# A minibinder against a Clostridium PRD domain-containing protein

The starting design is a 65-residue minibinder that lays two helices against a largely helical target, a PRD domain-containing protein from Clostridium. All structures and binding effects here are computed, and none is measured.

Target sequence: MNLKERIKILKDANQIDNSVEVSLLNIINMFWDNFNIKLTEKNGSMLITHLAVALERIKQGKCKTGIDEDIYKEIQQNEFYGKSVNALSKIADICNIDIPYNEQTFIIMHLCTLFQNNLWESD

Starting binder: MKKKKKKKNDDKDKRKRQKRILRRWQKILESYWLEPIESLRKALPNMSDDEARIFRRFLAFTRLP

A model of the two together, with the target as the first chain:
Amino acid sequence: MNLKERIKILKDANQIDNSVEVSLLNIINMFWDNFNIKLTEKNGSMLITHLAVALERIKQGKCKTGIDEDIYKEIQQNEFYGKSVNALSKIADICNIDIPYNEQTFIIMHLCTLFQNNLWESD
Amino acid sequence: MKKKKKKKNDDKDKRKRQKRILRRWQKILESYWLEPIESLRKALPNMSDDEARIFRRFLAFTRLP
Repeated sequence: MNLKERIKILKDANQIDNSVEVSLLNIINMFWDNFNIKLTEKNGSMLITHLAVALERIKQGKCKTGIDEDIYKEIQQNEFYGKSVNALSKIADICNIDIPYNEQTFIIMHLCTLFQNNLWESD
Repeated sequence: MKKKKKKKNDDKDKRKRQKRILRRWQKILESYWLEPIESLRKALPNMSDDEARIFRRFLAFTRLP
């Protein structure tokens, strides 16, 4: 299975709407175009599923508890924090929404992990 | 003046610590997910047979090794 099939399954099971489906596909393209990262099931399944669920939650006006502040301070010290904030900004633009702070913290943690693993795999 | 051999050992130790941190973050991310996945699983009994069949594929592919 690939990420596009994962997104289609979520849409066909009515867990995301067409707007979120299109946004997720555009996000996959953005990682290739802006960060030279090809998202696959191996490196992106958790991120794409998290984004799908989070975007639907945000559209419903629901807010989830944010990450522990001490853990977030640890994330802010990661060498990929700035790059992850930039990627989050592009995700928000693609989705045309304001992402609540509590959702941003977990998305940034995902993105730091993605960028760090990508560096280690290109080693 | 620092020795080159000690710097190489420090870089290896730094990478090991970074990997342990990322593994802990991965567990945090997995825990953050479990509630939404369980909410999706609880929706199965209220789905049509066709929707449930499709969604069981998603659940099977969402399980982590």

Binder helix 1 runs from the target's Trp120, past Met109 and His50, to Gln15. Helix 2 lies beside the target's Arg6, Ile9 and Ala13. Each mutant is built on, and compared with, the running best, initially the starting design.

## Positions along both helices

E30R reverses the charge of binder Glu30, which only grazes target Met46 from helix 1. Predicted binding holds steady. Arg30 makes the same marginal contact, and binder Gln26 now meets target Thr113. Charge seems to matter little here, and the starting design stays.

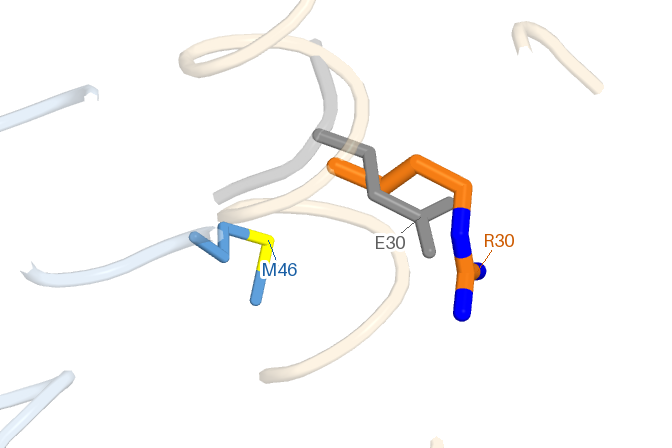
E30R beside target Met46, with the old side chain gray, the new one orange and target residues blue. Here and below, any dashes link polar atoms that lie close in one sampled model; the description keeps to bonds found in a majority of the models.

R57L replaces binder Arg57, a helix 2 residue with no consistent target contact. The prediction classes this mutant as affinity-reducing. No reliable pose emerges, so contacts cannot explain the loss.

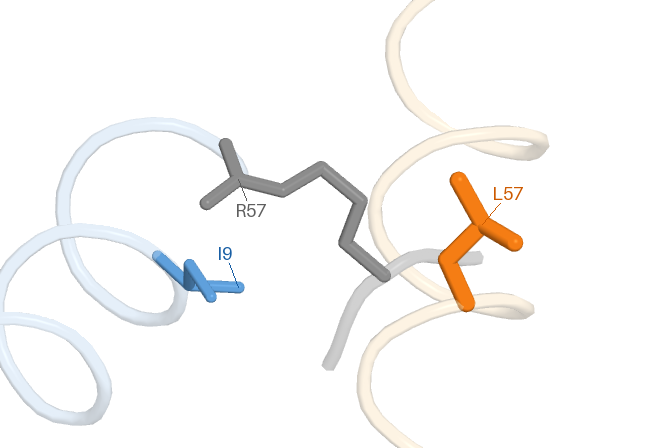
R57L beside target Ile9.

W33M changes binder Trp33, which rests on target Met46, Thr49 and His50. The modelled interface is likely better than that of the running best. Met33 keeps all three partners and reaches Val53, while binder Tyr32 gains a backbone hydrogen bond with target Lys64. A flexible chain may fit this patch better than a rigid ring. W33M is carried forward.

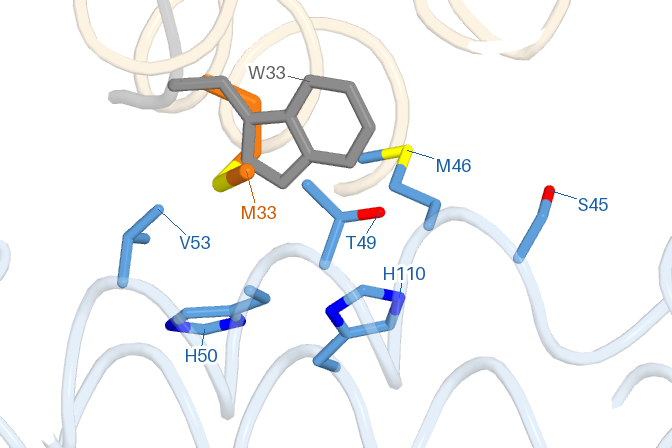
W33M among target Met46, Thr49, His50 and Val53.

I21V shortens binder Ile21, which leans on target Glu74. With it, the binder is expected to track the running best closely. Val21 hardly reaches Glu74, and binder Phe58 picks up target Ser45. The original contact probably contributes little, and Ile21 stays.

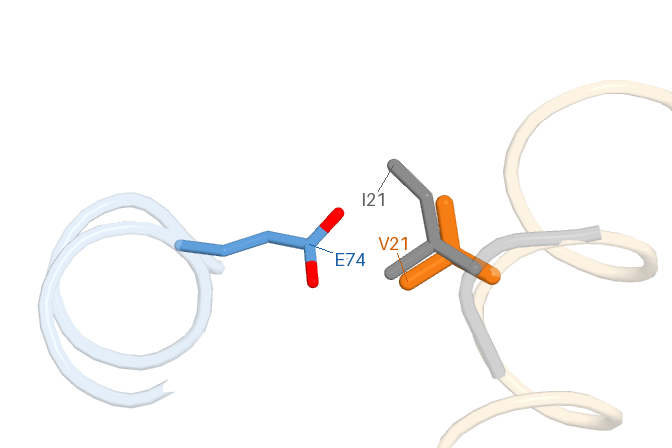
I21V beside target Glu74.

F55L alters binder Phe55 in helix 2, by now lying against target Ile9 and Leu10. The computed result is a gain over the running best. Leu55 sits on Ala13 instead. Binder Glu51 gains a hydrogen bond to target Asn14, while binder Ile54 and Phe61 meet target Asp12 and Met1. The smaller side chain may let the helix settle differently. F55L joins W33M.

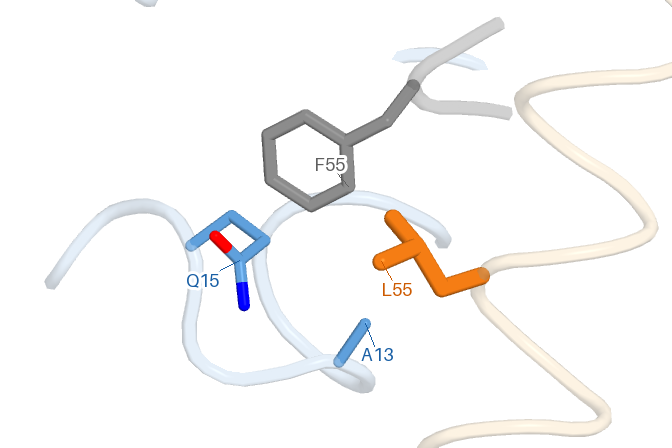
F55L near target Ala13 and Gln15, with the old binder laid onto the new pose.

## Around target Met46, His50 and Ile9

I37V trims binder Ile37, which just brushes target Met46. Predicted binding is much lower. Val37 has no lasting target contact, and binder Gln18 loses a hydrogen bond to target Glu79. The contacts hardly explain so large a loss; perhaps Ile37 supports the binder's own fold.

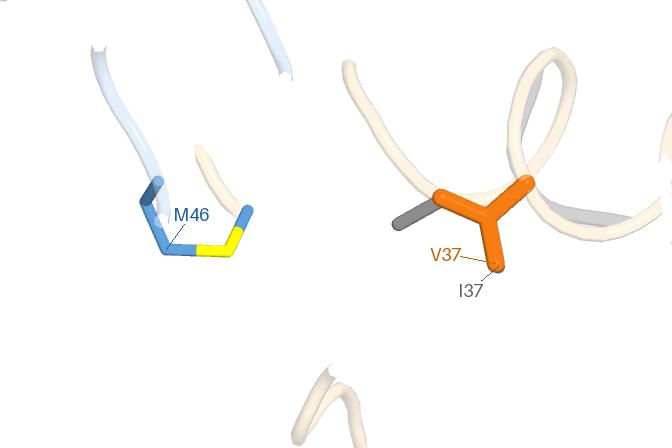
I37V beside target Met46.

Y32A strips the ring from binder Tyr32, which lies against target His50, Lys64 and Phe106 and hydrogen-bonds to target Arg57 and Glu103. The prediction is strongly affinity-reducing. Ala32 retains only Phe106, and binder Trp25 loses target Thr113. Tyrosine probably suits this site by offering both a broad face and a hydroxyl.

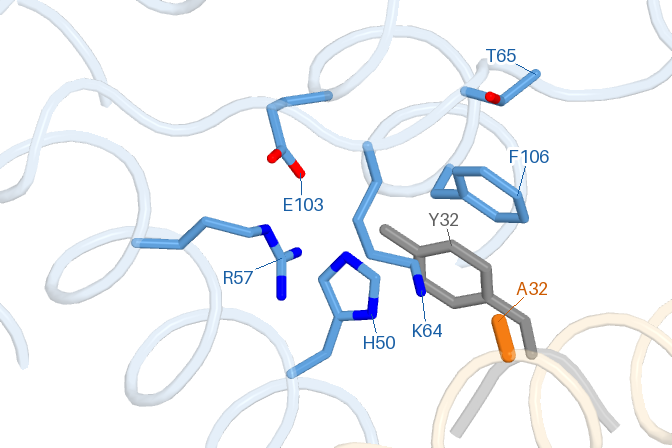
Y32A among target His50, Arg57, Lys64, Glu103 and Phe106.

R57Q returns to binder Arg57, which now rests on target Ile9. The modelled interface is likely on a par with the running best. Gln57 only skims Ile9. Given the earlier leucine result, polarity may matter more here than charge, although the two mutants have different backgrounds. Arg57 stays.

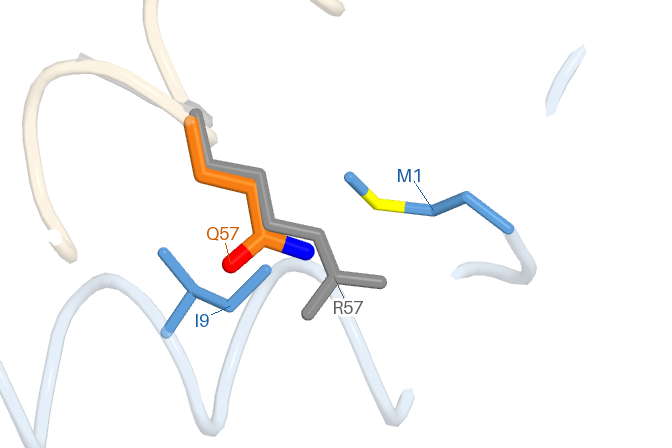
R57Q near target Met1 and Ile9.

M33N changes binder Met33, which spans target Met46, Thr49, His50 and Val53. A binder carrying it is expected to underperform the running best badly. Asn33 keeps only His50, though binder Gln26 gains target Thr113. A short, polar amide probably cannot cover the surface that methionine and tryptophan both reach.

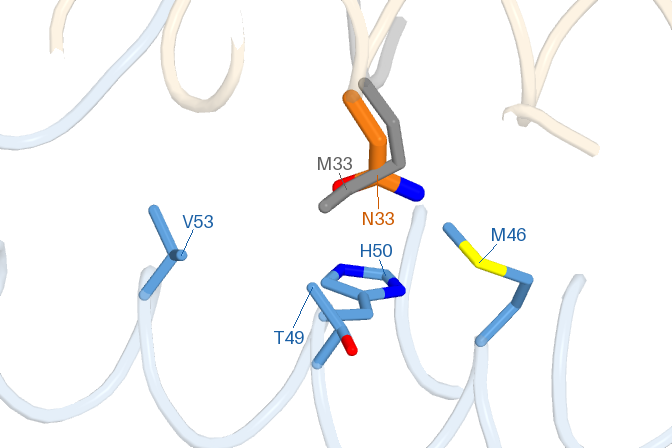
M33N among target Met46, Thr49, His50 and Val53.

F61W enlarges binder Phe61, which touches target Met1 and makes a backbone hydrogen bond with target Arg6. The computed result is a loss relative to the running best. Trp61 keeps Met1 and adds Ile9, but the hydrogen bond disappears. The larger ring may displace the end of helix 2.

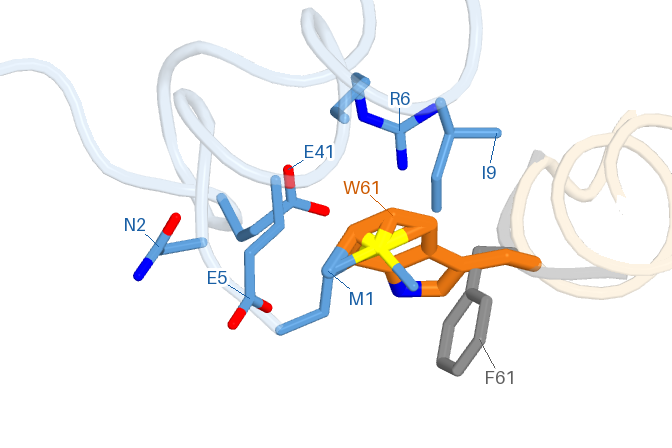
F61W near target Met1, Arg6 and Ile9.

## Helix 1, from target Trp120 to Gln15

L22S changes binder Leu22, nestled among target Thr113, Gln116 and Trp120. Predicted binding falls sharply. Ser22 holds only Trp120, and a new contact between binder Trp25 and target Cys112 does not compensate. Serine is presumably too small and polar to fill this space.

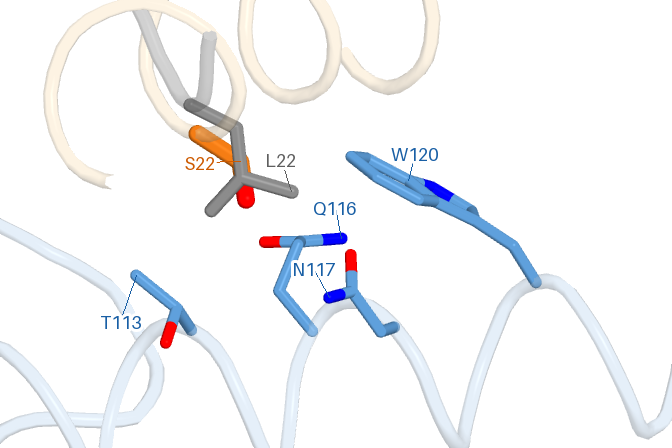
L22S among target Thr113, Gln116 and Trp120.

W25V replaces binder Trp25, which covers target Glu74, Ile75, Asn78, Met109 and Thr113 and hydrogen-bonds to Glu74. This mutant is classed as severely affinity-reducing in the prediction. Its pose is too uncertain to read contacts from, but valine lacks both the indole's broad surface and its hydrogen-bond donor, a plausible cause.

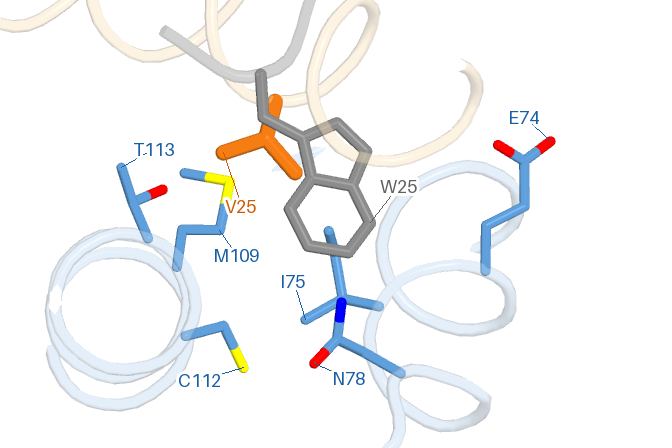
W25V near target Glu74, Ile75, Asn78, Met109 and Thr113.

L29E puts a charge in place of binder Leu29, which sits against target Met109 and His110. The modelled interface is likely worse than that of the running best. Glu29 hydrogen-bonds to target His50 and His110 but leaves Met109. Binder Met33 and Leu64 both lose target Met46, while binder Ile28 gains target Ile67. The new bonds probably fail to repay the cost of burying a carboxylate and giving up nonpolar packing.

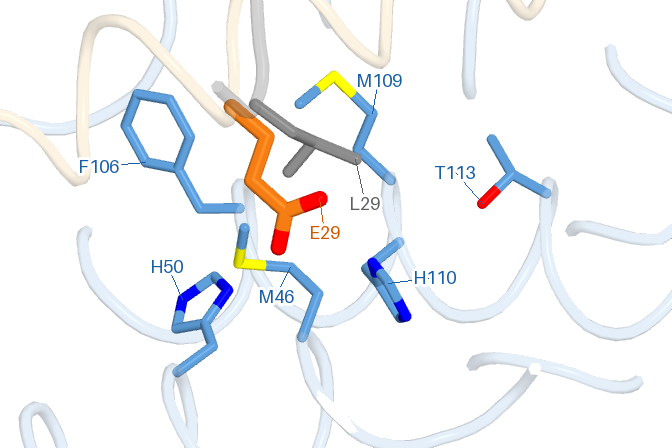
L29E near target Met46, His50, Met109 and His110.

L40H changes binder Leu40, which now touches only target Gln15. With it, the binder is expected to fall far behind the running best. His40 keeps that contact and adds a hydrogen bond to it, but binder Gln18 loses its bond to target Glu79, and binder Phe58 loses target Arg6. A polar ring here may unsettle the seating of both helices.

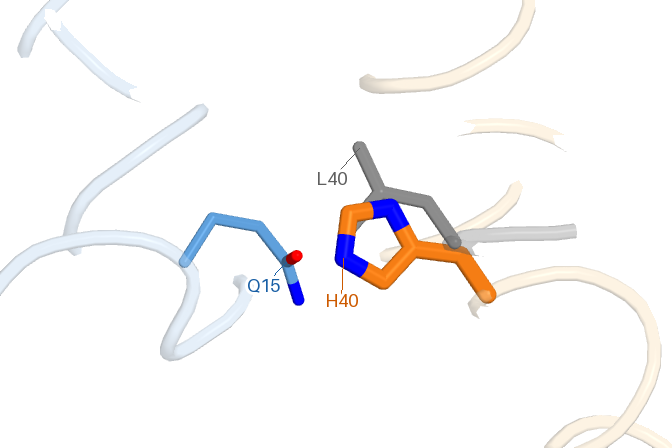
L40H beside target Gln15.

L22P revisits binder Leu22 and its site among target Thr113, Gln116 and Trp120. The computed result is a large loss. Pro22 makes no steady contact, and binder Ile21 takes over Thr113 and Gln116. Binder Gln18 and Trp25 lose target Glu79 and Thr113, respectively, while binder Thr62 meets target Met46. Like serine, proline leaves the site underfilled, and it probably distorts the helix too.

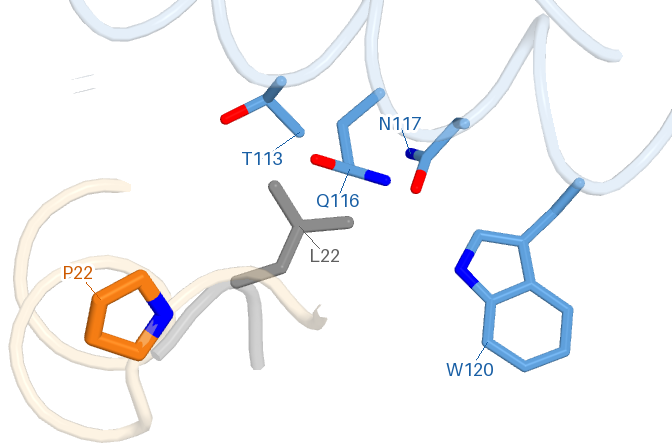
L22P among target Thr113, Gln116 and Trp120.

## Around target Leu10

L40F gives an aromatic ring to binder Leu40, whose one partner is target Gln15. Predicted binding is higher. Phe40 reaches Leu10 and Val53 as well, and binder Leu55 gains Gln15. Set beside histidine, this suggests that the site rewards nonpolar bulk rather than just any ring. L40F is carried forward.

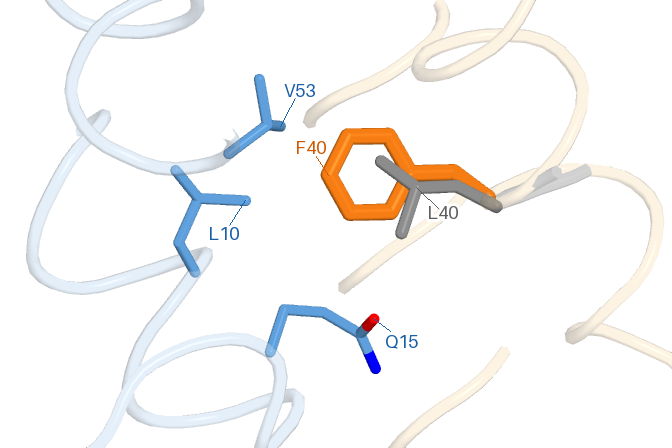
L40F among target Leu10, Gln15 and Val53.

F58L shrinks binder Phe58, which lies against target Arg6, Leu10 and Thr49. The prediction classes it as affinity-reducing. Leu58 has no stable target contact, binder Leu55 loses target Gln15, and binder Phe61 loses its backbone bond with target Arg6. The ring's reach probably helps hold helix 2 in place.

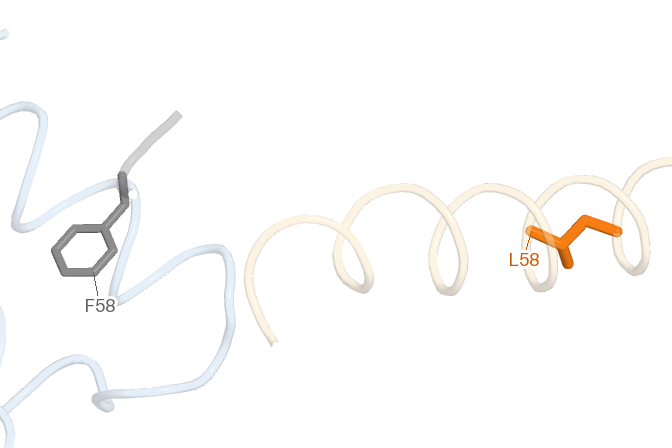
F58L, with the old binder laid onto the new pose and no target residue close enough to draw.

## What the target asks of a binder

The best design overall carries W33M/F55L/L40F. It is predicted to bind far better than the starting design, with a confidently modelled interface.

Final binder: MKKKKKKKNDDKDKRKRQKRILRRWQKILESYMLEPIESFRKALPNMSDDEARILRRFLAFTRLP

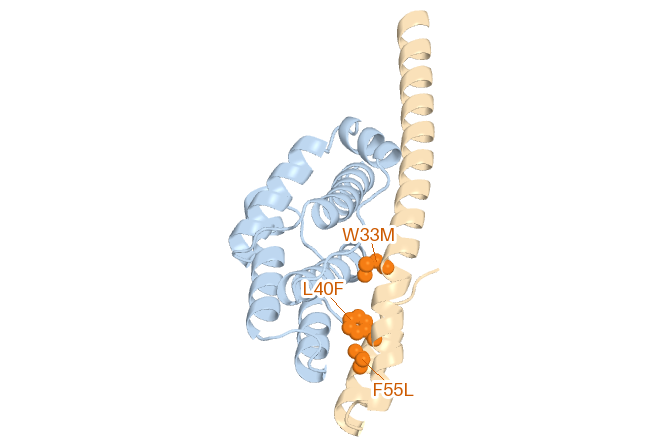
The final complex, with the target pale blue, the binder pale orange and side chains that differ from the start as orange spheres.

On binder helix 1, the predictions favor large aromatics that also hydrogen-bond: Trp25 by target Glu74 and Tyr32 by target Arg57 and Glu103. They favor nonpolar side chains with enough reach at the other packing sites: binder Leu22 against target Trp120, Leu29 against Met109, Met33 across Met46, Thr49 and His50, and Phe40 between Leu10 and Val53. Binder Ile37 is worth keeping despite its slight contact.

On helix 2, the predictions favor leucine at 55, phenylalanine at 58 and 61, and a polar residue at 57. Binder positions 21 and 30 tolerate the changes tried. Salt bridges from binder Arg15, Arg24 and Glu35 to target Asp123, Glu74 and Lys64 persist, but their importance is untested.

The predictions argue against shrinking binder residues 22, 25, 32, 37 or 58, enlarging 61, and placing proline at 22. They also disfavor polar replacements at 22, 29, 33 and 40, even when these bring new hydrogen bonds.